Comparing minibinder variants against an anti-sigma factor antagonist

The target is an anti-sigma factor antagonist from unclassified Acidobacteriota.

Target sequence: MMQLAFDEHRDVTIVRVQEAKLTYPVLSSFFSEIRQRVESGARKLVIDLQAVSYLDSASIGCLMDIHRLLQEKGGAVRLSGLQPRVETMISMTGVHKIVPLHRDEGEALEGFSSPGGRAR

Starting binder sequence: MNEKEIKKELKKKFKKYYEILKKFPGNEDARLVKDVAESAIEYIEDAPSIEFYVLLDKKAKKAVKKLQQ

Modelled complex:
């Protein structure tokens, strides 16, 4: 059973993963929750991984799938709160070049404020 | 070559990487790549796409070559 909490900051949906391990058995539930939010209009997501100490290959692939889902809708996803080992695992795969990584949530939120259109 | 055939070929490569990487238990990077390859062996045939696994193959191959030099 997957433990998620959701917060909002302006037009950004923050997805708080409350699992120590994000792995294959929970991924369908994880993706489904995010899909529902995107279908309801969410376009800017921060996935908070600060509780997560381990990922498997399926979960890293799922992060790419979430990126594709948001990209198709003109939105974006960023990751925040990465523990050093999790950051290393994601970076080893090259996924960090596709899905931006941040050590803290404020940095991730600023990433949505900086690009085009919002500077004023 | 269709996606199912590509997945089977990648699965064979991940098995080879896994067998090599498990021989370096004191190396942190080898352990990390080994663990990701192991889960890829288990789940790649059920994956909705191959994009991540193509990336993983490139990175794992590089990690293995570094250890064998």
């Amino acid at each position: 059973m997957m433990q998620l909490a959701f917060d909002e900051h302006r037009d950004v949906t923050i997805v708080r993963v409350q699992e120590a391990k994000l792995t294959y058995p929970v991924l369908s539930s994880f993706f489904s929750e995010i899909r529902q939010r995107v279908e309801s209009g969410a376009r800017k997501l921060v996935i908070d991984l600060q509780a997560v100490s381990y990922l498997d290959s399926a979960s890293i692939g799922c992060l790419m799938d979430i990126h594709r889902l948001l990209q198709e809708k003109g939105g974006a996803v960023r990751l925040s709160g990465l523990q050093p080992r999790v950051e290393t695992m994601i970076s080893m795969t090259g996924v960090h070049k596709i899905v931006p990584l941040h050590r803290d949530e404020g940095e991730a939120l600023e990433g949505f404020s900086s690009p085009g259109g919002r500077a004023r | 070559m269709n996606e199912k055939e590509i997945k089977k070929e990648l699965k064979k490569k991940f098995k080879k990487y896994y067998e090599i990487l498990k021989k370096f238990p004191g190396n942190e990077d080898a352990r990390l790549v080994k663990d990701v390859a192991e889960s890829a062996i288990e789940y790649i045939e059920d994956a909705p796409s191959i994009e991540f696994y193509v990336l993983l193959d490139k990175k794992a191959k590089k990690a293995v070559k570094k250890l064998q030099q």

All structures and outcomes here are computational predictions, judged at the binding interface, and none is measured.

Does the E51D and F52S variant lose or gain predicted affinity relative to the starting design? Both positions lie in binder helix 3, and their contacts are unknown because the start cannot be placed reliably on the target. It loses predicted affinity. Its placement is also uncertain, so no contact explains the loss, and the start remains the running best.

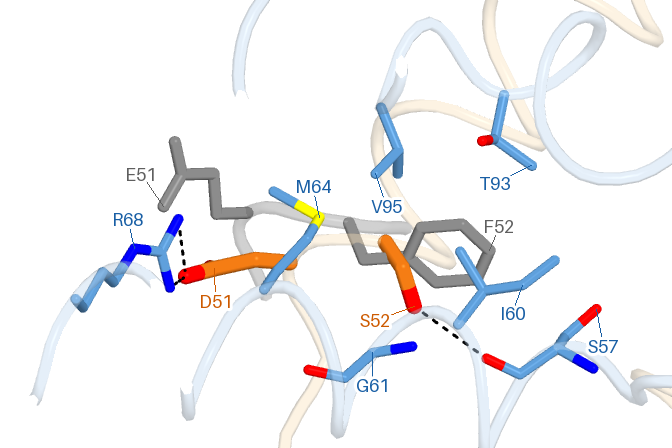
Binder substitutions E51D and F52S, with old side chains gray, new ones orange and target residues, including M64 and R68, blue. These views use one predicted model apiece and draw its polar contacts as dashes; the text counts only contacts that most of the models share.

Could L32P in binder helix 2, with Y53K in helix 3, give a tighter modelled hold on the target? No, the predicted hold is looser, and the binder still has no dependable pose. Proline tends to disrupt helices, which may contribute, but its effect cannot be separated from the lysine's.

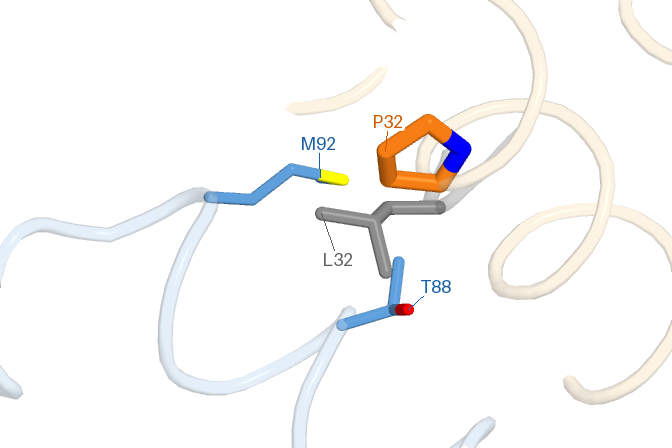
L32P near target T88 and M92, with the old binder laid onto the new pose.

Should Y53T, which trades an aromatic ring in helix 3 for a small polar side chain, be avoided? Yes, predicted binding drops. There are no trustworthy contacts to consult, though the loss of the ring, shared with the previous variant, is one possible cause.

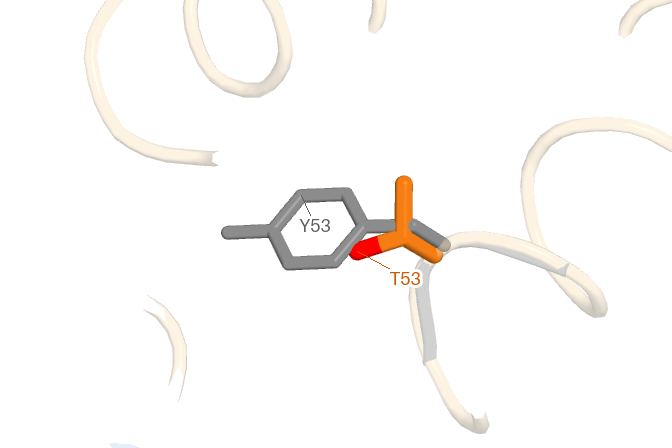
Y53T, with the old binder laid onto the new pose and no target residue near enough to draw.

Should the F52W and L55M variant, which keeps both helix 3 positions hydrophobic, be considered a downgrade from the running best? Yes, it is a predicted downgrade. The pose stays unresolved, and neither substitution can be blamed from this pair alone.

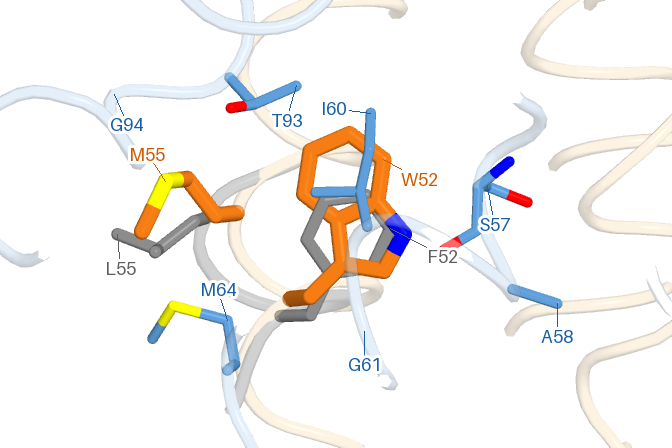
F52W and L55M with target residues including I60, G61, M64 and T93.

Is the L55F and K59I variant expected to bind less or more avidly than the running best? It adds a ring to helix 3 and removes a positive charge. Less avidly, by the prediction. The extra hydrophobic surface does not settle the binder into a clear pose, and the cause is unknown.

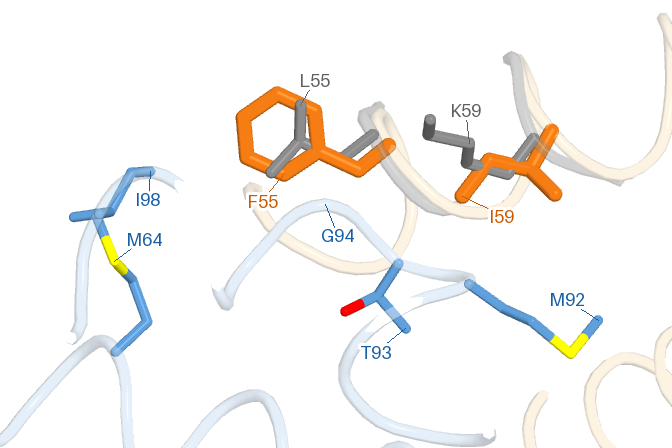
L55F and K59I with target M64, M92, T93, G94 and I98.

What verdict would you give A40S with Y53W, which add a hydroxyl to helix 2 and a larger ring to helix 3? Unfavourable; computed binding goes down, with no reliable contacts to say why. Every variant replacing binder Y53 has fared worse, though only Y53T isolates that position.

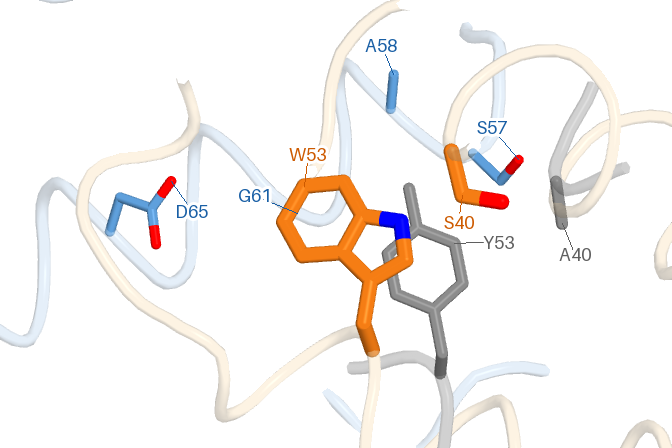
A40S and Y53W with target S57, A58, G61 and D65.

Does V33Y, which puts a large aromatic side chain in place of a small branched one in helix 2, lose or gain predicted affinity? It loses predicted affinity. With the binder's position still in doubt, what the tyrosine touches is unknown.

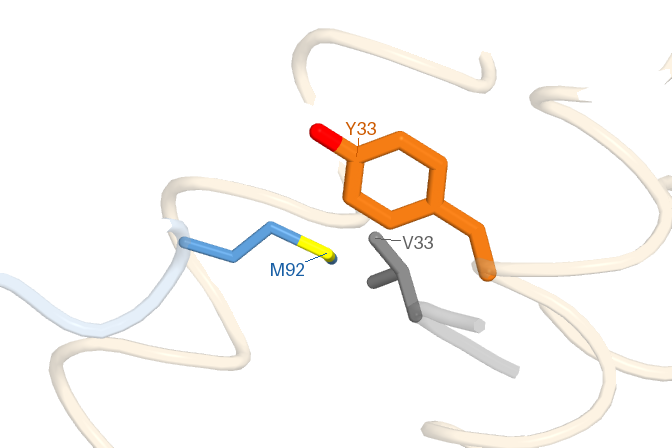
V33Y beside target M92.

Could S49T, in the loop before binder helix 3, and F52H tighten the modelled hold? No, it loosens. Histidine is more polar than phenylalanine, but without a settled pose neither that change nor threonine's extra methyl can be tied to the result.

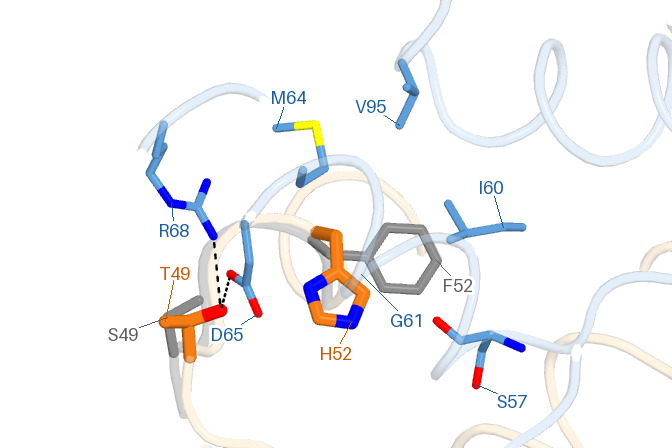
S49T and F52H with target residues including G61, M64, D65 and R68.

Should F52W on its own be avoided? Yes, expected binding drops, so the tryptophan is unfavourable even without L55M. The pose remains unclear, but the variants so far suggest that binder position 52 prefers phenylalanine to both larger and more polar side chains.

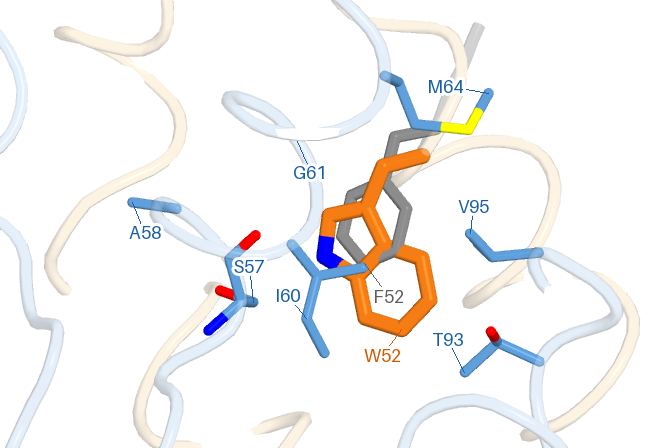
F52W with target residues including S57, I60, M64 and V95.

Is D46K, which reverses a charge in helix 2 at a position with no established contacts, a downgrade from the running best? No, it is a large predicted upgrade. The binder now takes a well-defined pose, with its K46 resting against target Y24. Lysine's long hydrocarbon stem and positive tip plausibly suit an aromatic ring better than a short, negative aspartate does. D46K is carried forward in the new running best.

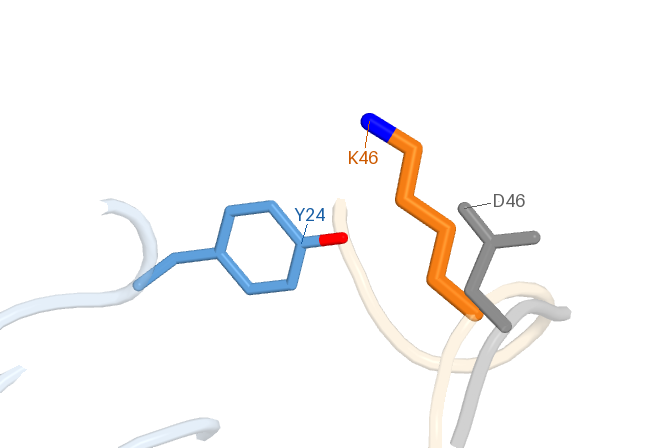
D46K beside target Y24.

Is the V36L variant predicted to bind less or more avidly than the running best? Binder V36, in helix 2, lies against target M92. Far more avidly, in the model, and V36L is kept alongside D46K. The backbone of L36 hydrogen-bonds to target S57, while the backbones of binder S39 and A40 lose their bonds to that serine. Binder D29 gains contact with target M92, and binder L32 leaves target M89. The longer side chain therefore seems to help by reseating helix 2 along the target.

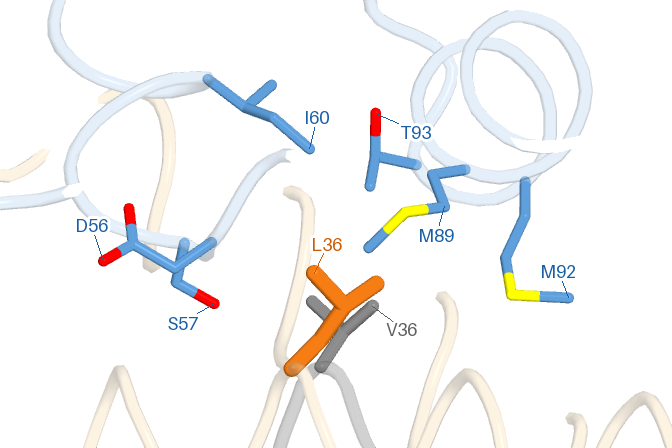
V36L with target D56, S57, I60, M89, M92 and T93.

What verdict would you give A37G, at a helix 2 alanine that only grazes target S57? Unfavourable; predicted binding goes down. Glycine makes the same marginal contact, so the interface offers no explanation. Its greater flexibility may make the helix less stable.

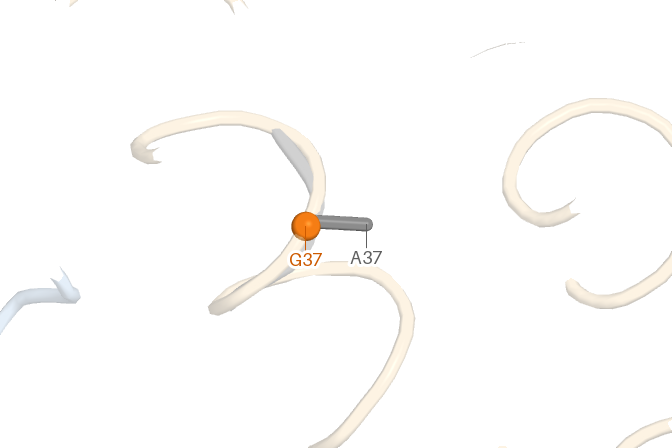
A37G, with no target residue close enough to draw.

Does the K46R and E51F variant lose or gain predicted affinity? Binder K46 touches target Y24, while binder E51 lies against target M64 and forms a salt bridge with target R68. It loses a great deal of predicted affinity. R46 still meets Y24, and F51 rests on R68, but the salt bridge and the M64 contact are gone. Those losses are the likelier cause, although neither substitution is tested alone.

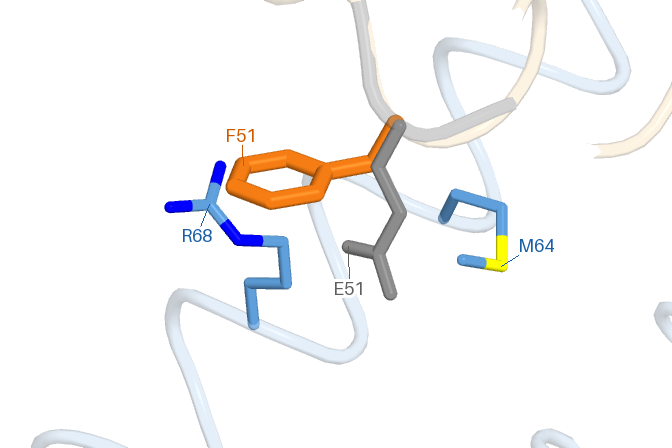
E51F with target M64 and R68.

Could D35M with K46H give a tighter modelled hold? In helix 2, binder D35 forms a salt bridge with target R85, and K46 meets target Y24. No, the predicted hold stays similar, and the running best is unchanged. M35 gives up the salt bridge to nestle against target Y54 and M89, while H46 keeps the Y24 contact. New hydrophobic packing may offset the lost charge pair, or the two substitutions may offset each other.

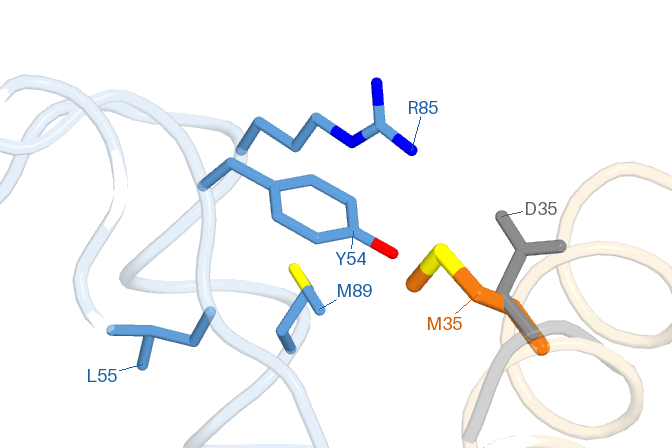
D35M with target Y54, L55, R85 and M89.

Should F52Q be avoided? In the running best, binder F52 sits against target S57, I60, G61, M64, T93 and V95. Yes, predicted binding drops sharply, and the binder can no longer be placed with confidence. This largely nonpolar patch, where G61 leaves room for a ring, probably suits a flat hydrophobic side chain much better than a flexible, polar glutamine.

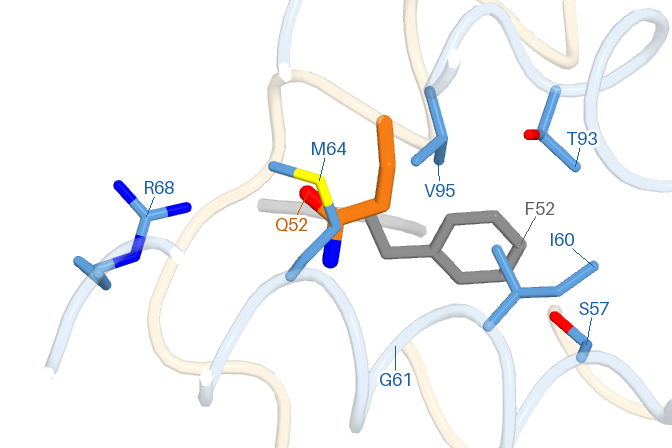
F52Q with target residues including I60, G61, M64 and V95.

Should the L36K and F52Y variant be considered a downgrade? Binder L36 bonds through its backbone to target S57, and F52 covers the patch around target G61. Yes, it is a large predicted downgrade, leaving no reliable pose. A charge at position 36 or a hydroxyl at position 52 could each be costly to bury, and the pair does not reveal which matters more.

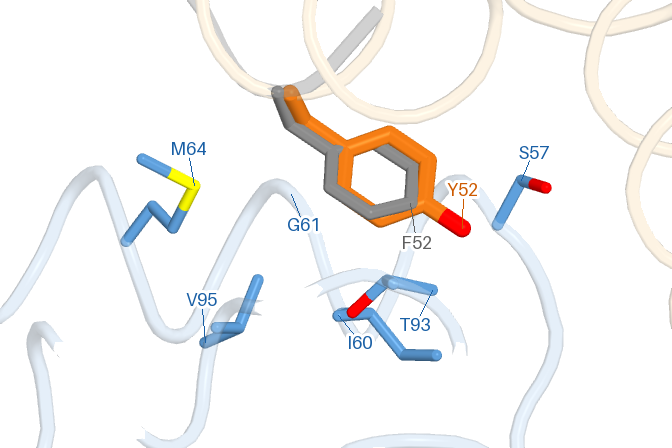
F52Y with target S57, I60, G61, M64, T93 and V95, the variant being laid onto the earlier design's pose.

Is the L32E and V33Y variant expected to bind less or more avidly than the running best? Both old residues, neighbours in binder helix 2, touch target M92. More avidly, by the prediction, and both substitutions are kept. Each new residue retains the M92 contact, while E32 adds a salt bridge with target R85 and Y33 hydrogen-bonds to the backbone of M92. These polar links plausibly explain the gain, but neither can take sole credit. V33Y alone fares worse in the starting design, so its value may depend on the substitutions around it.

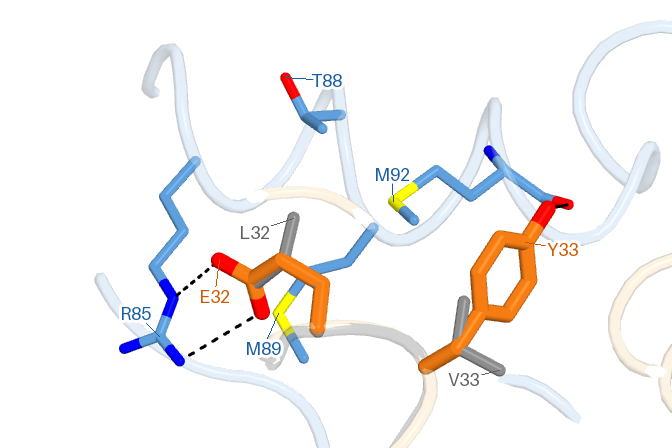
L32E and V33Y with target R85, T88, M89 and M92.

The best design overall carries L32E, V33Y, V36L and D46K. It has a confidently modelled interface and is predicted to bind far better than the start.

Final binder sequence: MNEKEIKKELKKKFKKYYEILKKFPGNEDAREYKDLAESAIEYIEKAPSIEFYVLLDKKAKKAVKKLQQ

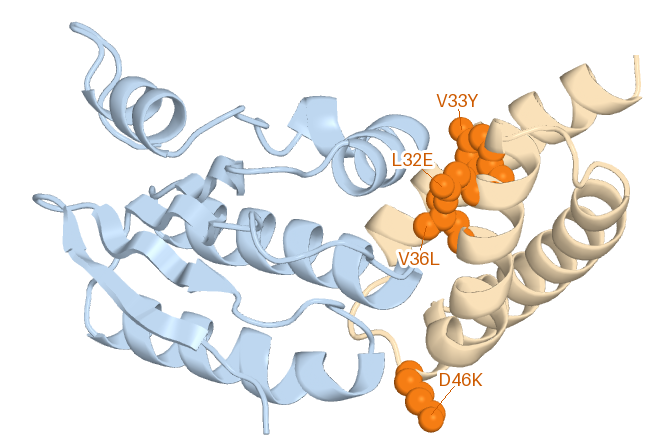
The whole final complex, with the target pale blue, the binder pale orange and side chains that differ from the start as orange spheres.

The predictions favor a binder that covers the target's nonpolar surface and pairs with the charges around it. On binder helix 3, that means phenylalanine at 52 over target I60, G61, M64 and V95, and probably an acid at 51 facing target R68. Binder L55 adds packing against target M64, binder K59 lies on target M92 and T93 despite the like charge of nearby K97, and binder S49 hydrogen-bonds from the loop to target D65.

On binder helix 2, the clearest gains come from leucine at 36, beside target S57, and lysine in place of aspartate at 46, against target Y24, where histidine may also serve. Acids at binder 32 and 35 pair with target R85, though methionine at 35 appears tolerated, and tyrosine at 33 reaches the backbone of target M92. Binder D29 also touches M92, binder S39 hydrogen-bonds to target S57, and binder Y43 rests on target Y24 and A58. The predictions argue against replacing binder F52 or Y53 and against glycine at 37. Less certainly, since these come only in pairs of substitutions, they also disfavor proline at 32, lysine at 36 and losing the acid at 51.